Q: A lone tryptophan sits among methionines and tyrosines at this site on bacterial lipoate-protein ligase A.

The target sequence is: MKSWVENVTIKKYEDRSGLTGLKQGALVWTEVFLREVNRQSNTGILHFWPMDQTVILGMMDSQVAQLDKGLASIGQAGYSPIIRSLGGLAVVADEGILNVTLILPNPSGHKLDLRESYQVMVDLIAQALSDFPFEVVSGEVATSYCPGTYDLSIKGRKFAGLAQRIYQEAIAISAYISVSGNQVKRGQVVADFYAASFAPQAVSDRFPQVNPDSMANLSDLVGQALTVEDMKTRIERVLIENGSFLTTFYPSSDNMADFMAFGQTIKQSMEKYGI

The starting 94-residue minibinder is: MDEDALLSEEDIRLVIERNRPKIERYVQAYSEKQGFDDEQTEFLLALVLHILRTYGVHAKEDGKTVAEFEALMKEQLRDLFAGHDEVLALIARD

Modelled complex:
Amino acid sequence: MKSWVENVTIKKYEDRSGLTGLKQGALVWTEVFLREVNRQSNTGILHFWPMDQTVILGMMDSQVAQLDKGLASIGQAGYSPIIRSLGGLAVVADEGILNVTLILPNPSGHKLDLRESYQVMVDLIAQALSDFPFEVVSGEVATSYCPGTYDLSIKGRKFAGLAQRIYQEAIAISAYISVSGNQVKRGQVVADFYAASFAPQAVSDRFPQVNPDSMANLSDLVGQALTVEDMKTRIERVLIENGSFLTTFYPSSDNMADFMAFGQTIKQSMEKYGI
Amino acid sequence: MDEDALLSEEDIRLVIERNRPKIERYVQAYSEKQGFDDEQTEFLLALVLHILRTYGVHAKEDGKTVAEFEALMKEQLRDLFAGHDEVLALIARD
Repeated sequence: MKSWVENVTIKKYEDRSGLTGLKQGALVWTEVFLREVNRQSNTGILHFWPMDQTVILGMMDSQVAQLDKGLASIGQAGYSPIIRSLGGLAVVADEGILNVTLILPNPSGHKLDLRESYQVMVDLIAQALSDFPFEVVSGEVATSYCPGTYDLSIKGRKFAGLAQRIYQEAIAISAYISVSGNQVKRGQVVADFYAASFAPQAVSDRFPQVNPDSMANLSDLVGQALTVEDMKTRIERVLIENGSFLTTFYPSSDNMADFMAFGQTIKQSMEKYGI
Repeated sequence: MDEDALLSEEDIRLVIERNRPKIERYVQAYSEKQGFDDEQTEFLLALVLHILRTYGVHAKEDGKTVAEFEALMKEQLRDLFAGHDEVLALIARD
């Protein structure tokens, strides 16, 4: 991690678009920030993007047998769907979920290595939790929602999933961290989405067989009232301790133009799926 | 609202609200230059209001007063539209 962030100016953006009428805003900002990092010298972005009562579907989830029934299940649970262009499958975002993306340039002009980029976020989260006497383990938790090689678990239960996206010489590494709230309900919402999408048949093997008990809130796993705000502060501290210069991101006219362009494309794409 | 008080979440909303006519003039001028239709113009307005609200969140975290936030927010608004001659003409008039 240190070689990726040492002496880098990291600009923080507290993105509230997911709490407003710009529900896909965080997805659009990721595209904007990838282009911004490519345009700037030695600059990264730390993007915090909370959402309320949202199921974030992956592109592959749009290919379930009966998407309309899956979407209806989400609505019946009190959630709203969006579709993301990042890799991965359905995840849940509501109060107590920390959504964070770190957008970084490729250090020293080396060829981009996806495994190294994922490890940056793994190390960041592990260092943010280093005061607890529990090991953060990276590795797939197969019955979790959005399972992947870089799932993070404590005591065998997943509390975070990772995704990444590359654009030219910039990498966005996202983490979906379950800090507090009702993680069993979140797991059940995704399980019900897949069940409804394939009923009366069994869920296709192409999609996860979600068991809500495979996942837990970080606060429960560490046995303390850990909040989303606590985790944000810990993440910022780790970046500073590893030599980053942390400041605030202020959008430019170029960023606004990029947002307008990508926002239109994403909106049109979601209308195609009835979202 | 107390201009010398530390910024609250409600103060962010009120400051943006009292500046809304100026914000709308910038959005309208930019939209006309770009050839945006009404839907695109409404989307841009929502984006600009969101950006200014997000700036308010950062200002509150930094312990800014209401007056400091409003001054810095107005500067941010000008910078957001920098490089567009029609918007610069509005800045010079105001």

How do they meet?

A: The binder's second helix lies against that tryptophan, target Trp29, and its neighbours, while the third runs past target Pro251. All structures and outcomes here come from computation, not measurement.

Q: The first round is Phe43→Met, in the binder's second helix. The ring rests on target Leu22, Phe259, Met260 and Gly263. What happens?

A: Predicted binding is improved, and the mutation is kept. Methionine retains target Met260 and Gly263 and reaches Lys267, so a flexible chain may fit better. Binder hydrogen bonds also shift: His50 loses target Asp15, and Asp79 replaces Ala82 at target Ser253.

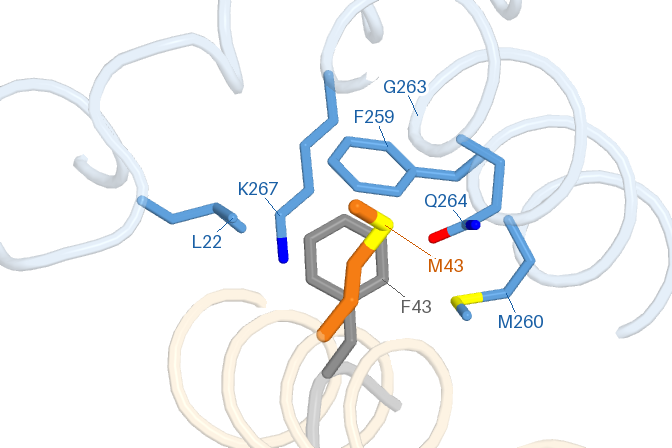
Phe43→Met (old side chain gray, new orange) beside target Leu22, Met260 and Lys267 (blue). Here and below, any dashes link polar atoms that lie close in one sampled model; only those that persist from model to model count as bonds in the text.

Q: And Glu61→Asn, further along? Glu61 forms a salt bridge with target Lys12 but sits near the like-charged Glu14.

A: It is predicted to be neutral and is not adopted. Asparagine makes no lasting contact; the lost attraction and relieved repulsion may cancel.

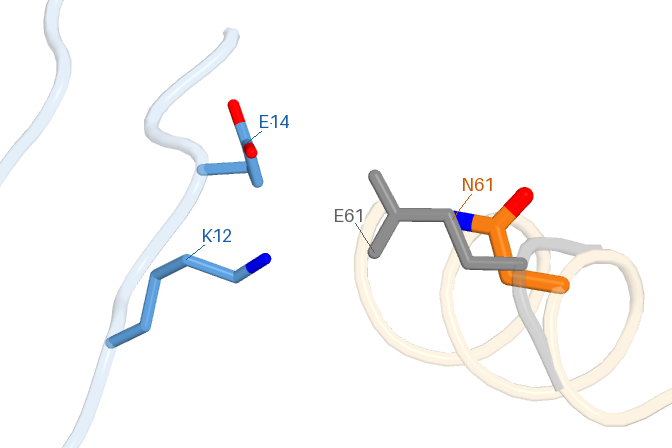
Glu61→Asn near target Lys12 and Glu14.

Q: In the binder's third helix, Leu80 touches target Pro251 and Met256. What about Leu80→Ser?

A: The predicted effect is strongly negative. Serine only grazes the target, and binder Tyr30 and Asp79 lose their contacts too. A small polar group probably leaves this nonpolar patch uncovered.

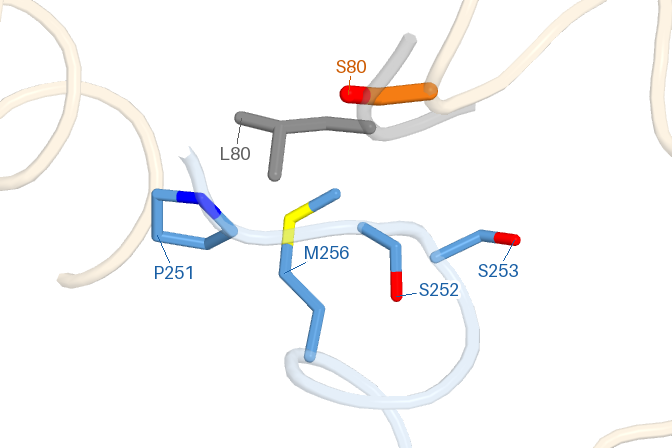
Leu80→Ser beside target Pro251, Ser253 and Met256.

Q: Suppose Leu80→Phe comes with Met43→Glu, replacing the methionine against target Met260, Gly263 and Lys267?

A: The pair is far inferior by the score. Glu43 touches target Met260 and forms a salt bridge with Lys267, and Phe80 keeps leucine's partners, but binder Tyr30 and Phe36 leave the target methionines. This round alone cannot assign blame.

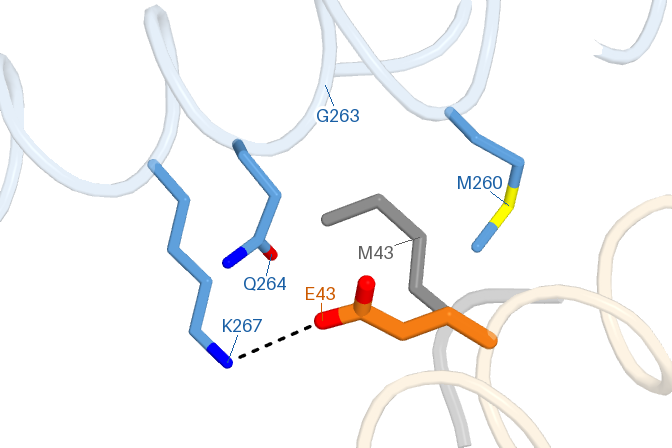
Met43→Glu beside target Met260 and Lys267.

Q: Binder His50, in the second helix, contacts target Ser17, Thr20 and Leu22, hydrogen-bonding to Thr20. How does His50→Phe fare?

A: It is expected to reduce affinity sharply. Phenylalanine keeps those neighbours but not the hydrogen bond. A bulky, wholly nonpolar ring may suit the nearby hydroxyls poorly.

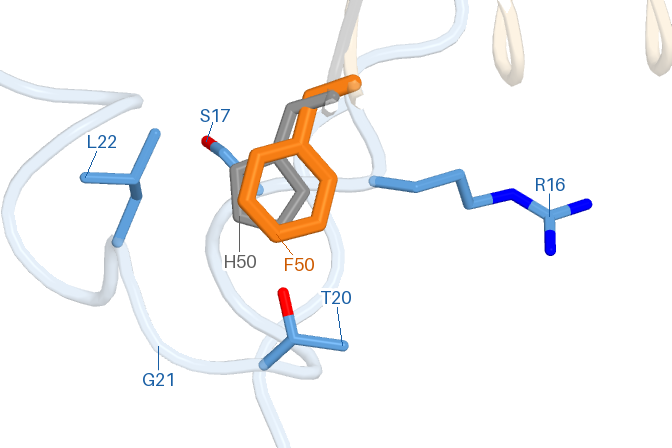
His50→Phe among target Ser17, Thr20 and Leu22.

Q: What of Phe81→Leu, in the third helix, where the ring lies on target Met256?

A: Predicted binding is greatly reduced. Leucine scarcely reaches that methionine, and binder Asp79 loses its backbone hydrogen bond. The ring's reach and broad face seem to matter.

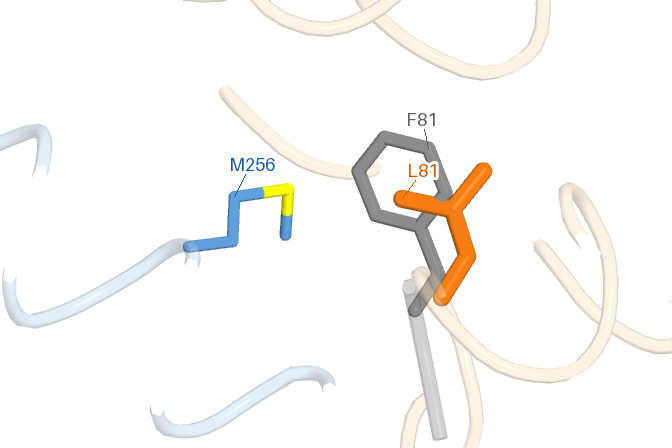
Phe81→Leu next to target Met256.

Q: In the adjoining loop, binder Ala82 just brushes target Ser253. What does Ala82→Glu do?

A: Predicted binding is essentially unchanged, so alanine stays. Glutamate makes equally little contact, suggesting a peripheral position.

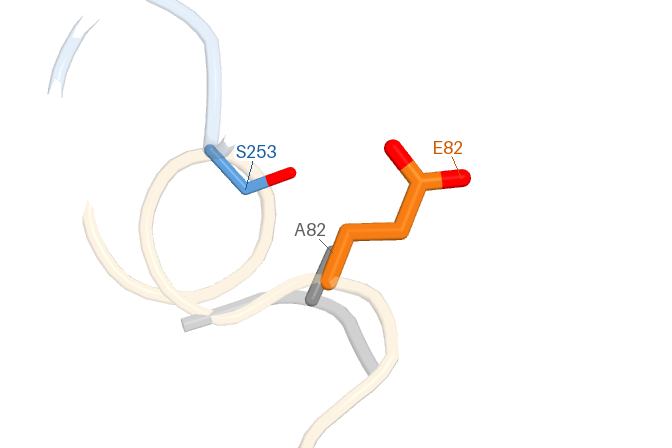
Ala82→Glu near target Ser253.

Q: Binder Ile51, in the second helix, sits against target Trp29 and Pro251. And Ile51→Tyr?

A: It is predicted to be severely deleterious. No reliable bound arrangement emerges, so there are no contacts to interpret. Tyrosine may simply be too large.

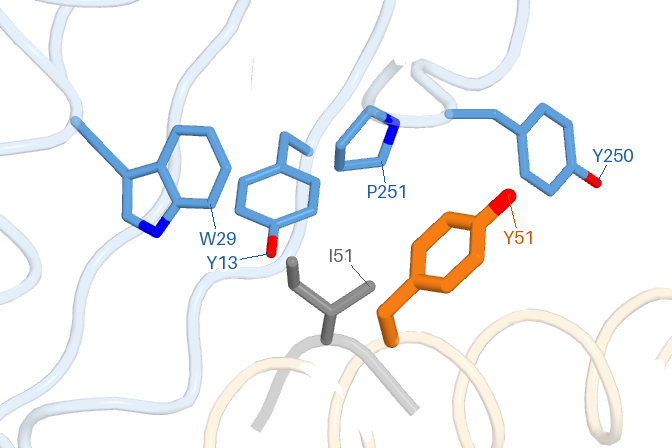
Ile51→Tyr with target Tyr13, Trp29, Tyr250 and Pro251.

Q: Binder Asp79, in the third helix, shares a backbone hydrogen bond with target Ser253. How does Asp79→Glu compare?

A: The predicted effect is negligible, and aspartate remains. The bond persists, presumably because it needs no side-chain atoms.

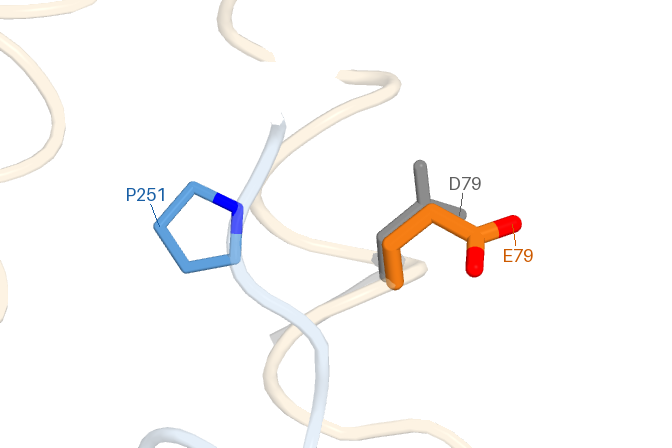
Asp79→Glu near target Pro251.

Q: What about Tyr55→Leu, in the second helix, where the ring meets target Tyr250?

A: This is expected to enhance affinity and joins Met43 in the best design so far. Leucine still touches target Tyr250, and binder Thr54 gains a hydrogen bond to the backbone of target Arg16. The smaller side chain may let the helix settle closer.

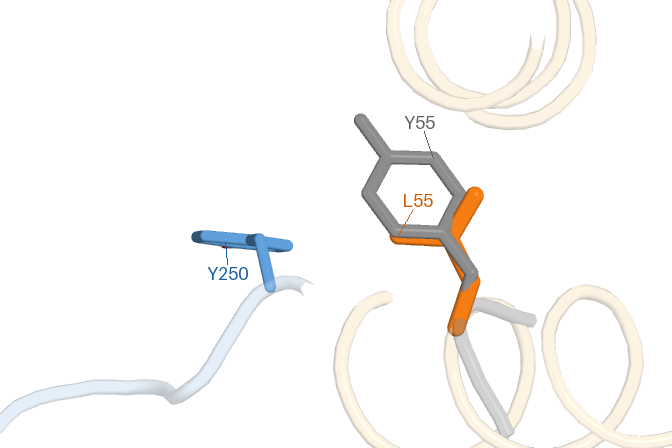
Tyr55→Leu against target Tyr250.

Q: On that design, what does Asp79→Ser do, at the backbone link to target Ser253?

A: It is about level by the score and is not kept. Serine preserves the link and adds a hydrogen bond to the backbone of target Pro251, perhaps merely replacing one to water.

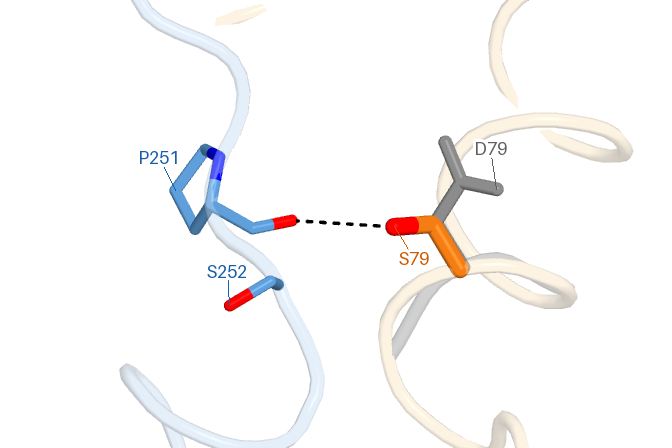
Asp79→Ser beside target Pro251 and Ser252.

Q: And Asp79→Glu at the same link, now with binder Leu55 present?

A: Again it is predicted to be neutral, so aspartate stays. Glutamate keeps the bond and touches target Ser252, apparently to little effect.

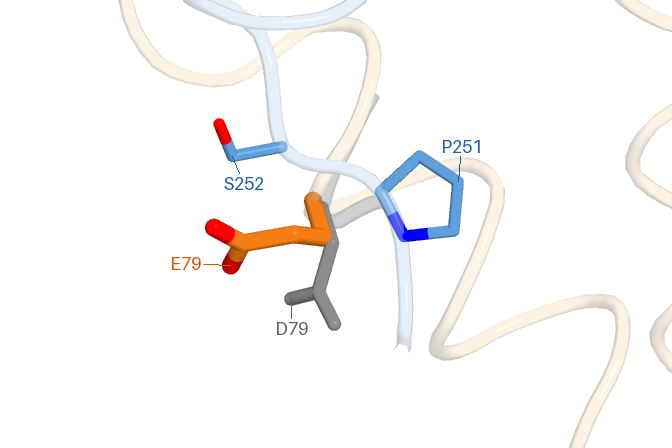
Asp79→Glu beside target Pro251 and Ser252.

Q: Another round pairs His50→Ser with Arg53→Ala in the second helix. Histidine contacts target Ser17, Thr20 and Leu22, while arginine only skims Thr20. What follows?

A: The predicted effect is positive, and both are carried forward. Ser50 touches only target Ser17, and Ala53 meets target Arg16. Less crowding, or less positive charge near that arginine, could explain it, though neither mutation is isolated. Histidine's hydrogen bond appears dispensable here.

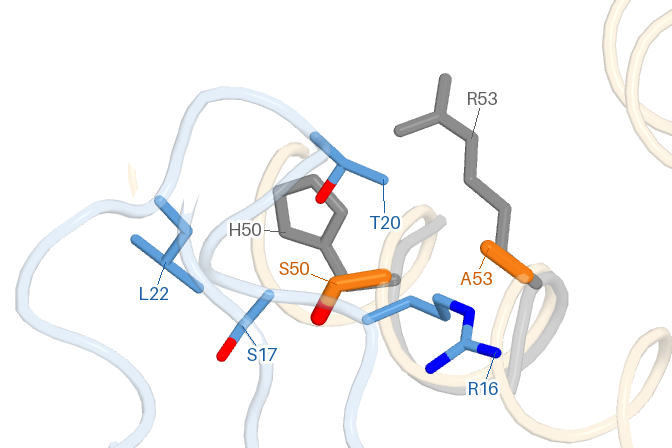
His50→Ser and Arg53→Ala near target Arg16, Ser17, Thr20 and Leu22.

Q: With binder Ala53 against target Arg16, what does Ala53→Thr change?

A: Predicted binding is about the same, and alanine is retained. Threonine touches target Thr20 as well as Arg16, so there seems to be room for a slightly larger group.

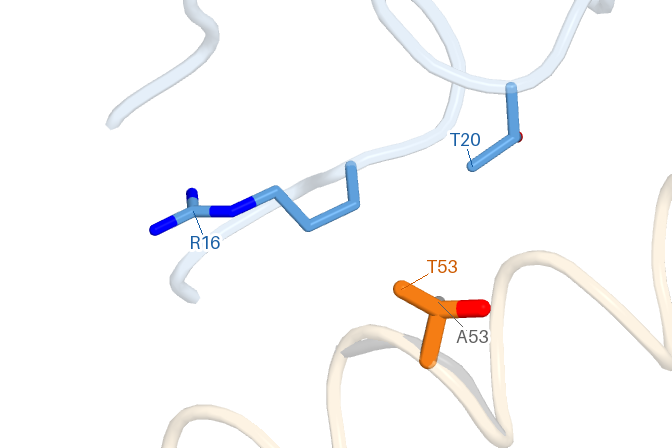
Ala53→Thr beside target Arg16 and Thr20.

Q: Binder Tyr30, in the first helix, and Phe81 both lean on target Met256. How about Tyr30→Thr with Phe81→Ile?

A: Together they are predicted to be deleterious. Neither replacement holds a contact with the target, probably because both are too short. Their separate shares are unknown.

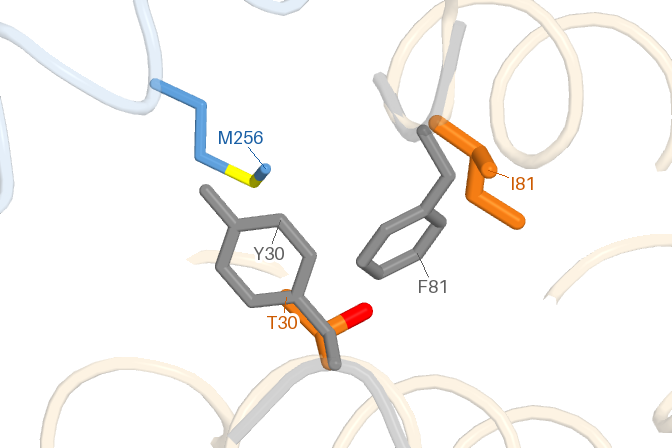
Tyr30→Thr and Phe81→Ile around target Met256.

Q: Binder Thr54, in the second helix, touches target Tyr13 and Glu14 and hydrogen-bonds to the backbone of Glu14 and Arg16. And Thr54→Ser?

A: The mutation is predicted to be neutral, so threonine stays. Serine keeps both bonds and adds one to target Tyr13, while binder Glu39 loses its packing against target Lys267. The shared hydroxyl is likely what counts.

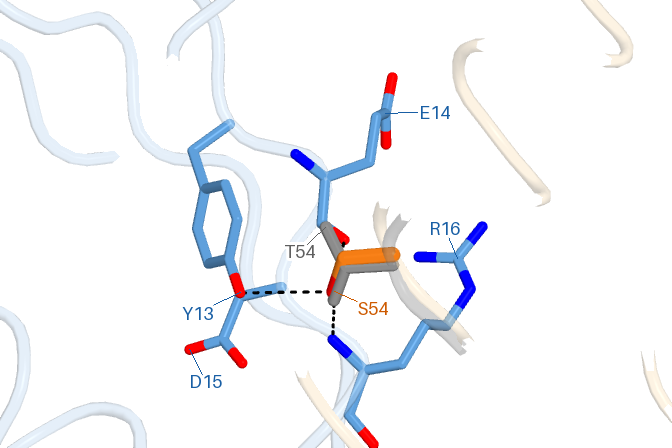
Thr54→Ser along target Tyr13, Glu14 and Arg16.

Q: What about Met43→Glu alone, where methionine meets target Met260, Gly263 and Lys267?

A: Predicted binding is virtually unchanged, and methionine remains. Glutamate contacts only target Met260. This tolerance points to Leu80→Phe as the likelier cause of the earlier pair's large loss, although the surrounding design has since changed.

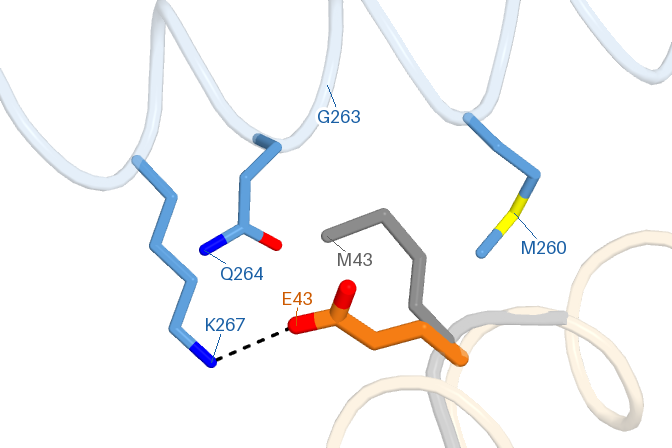
Met43→Glu near target Met260, Gly263 and Lys267.

Q: Which design comes out best overall?

A: The one carrying Phe43→Met, His50→Ser, Arg53→Ala and Tyr55→Leu. It is far superior to the start by the score, and its interface is modelled with confidence.

Its sequence is: MDEDALLSEEDIRLVIERNRPKIERYVQAYSEKQGFDDEQTEMLLALVLSILATLGVHAKEDGKTVAEFEALMKEQLRDLFAGHDEVLALIARD

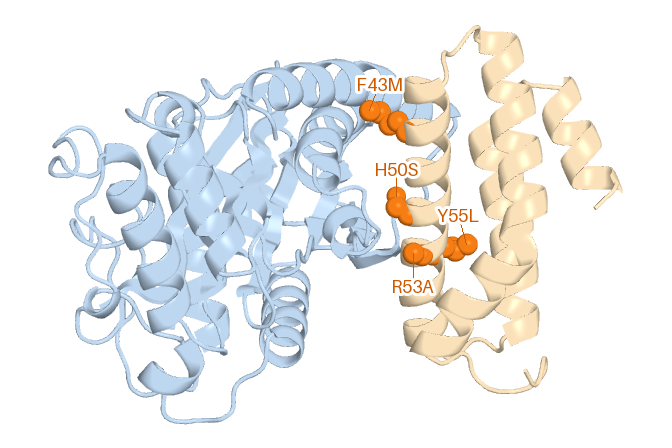
The whole complex, with the target pale blue, the binder pale orange and side chains that differ from the start as orange spheres.

Q: So what does this target want from a binder?

A: The predictions favor closely fitted nonpolar side chains at the centre: binder Ile51 against target Trp29 and Pro251, and binder Leu80 and an aromatic Phe81 over target Met256. Binder Tyr30, Leu44 and Leu47 also cover that methionine, though none is varied alone.

Around this core, they favor flexible methionine over phenylalanine at binder position 43, leucine over tyrosine at 55, and small residues at 50 and 53 together. Either threonine or serine at 54 offers a hydroxyl to the target backbone. Positions 61, 79 and 82 tolerate the changes tried, and extra contacts at 79 bring no predicted gain.

They disfavor a bulky tyrosine at 51, a nonpolar ring at 50, serine or probably phenylalanine at 80, and shorter side chains in place of the rings over target Met256.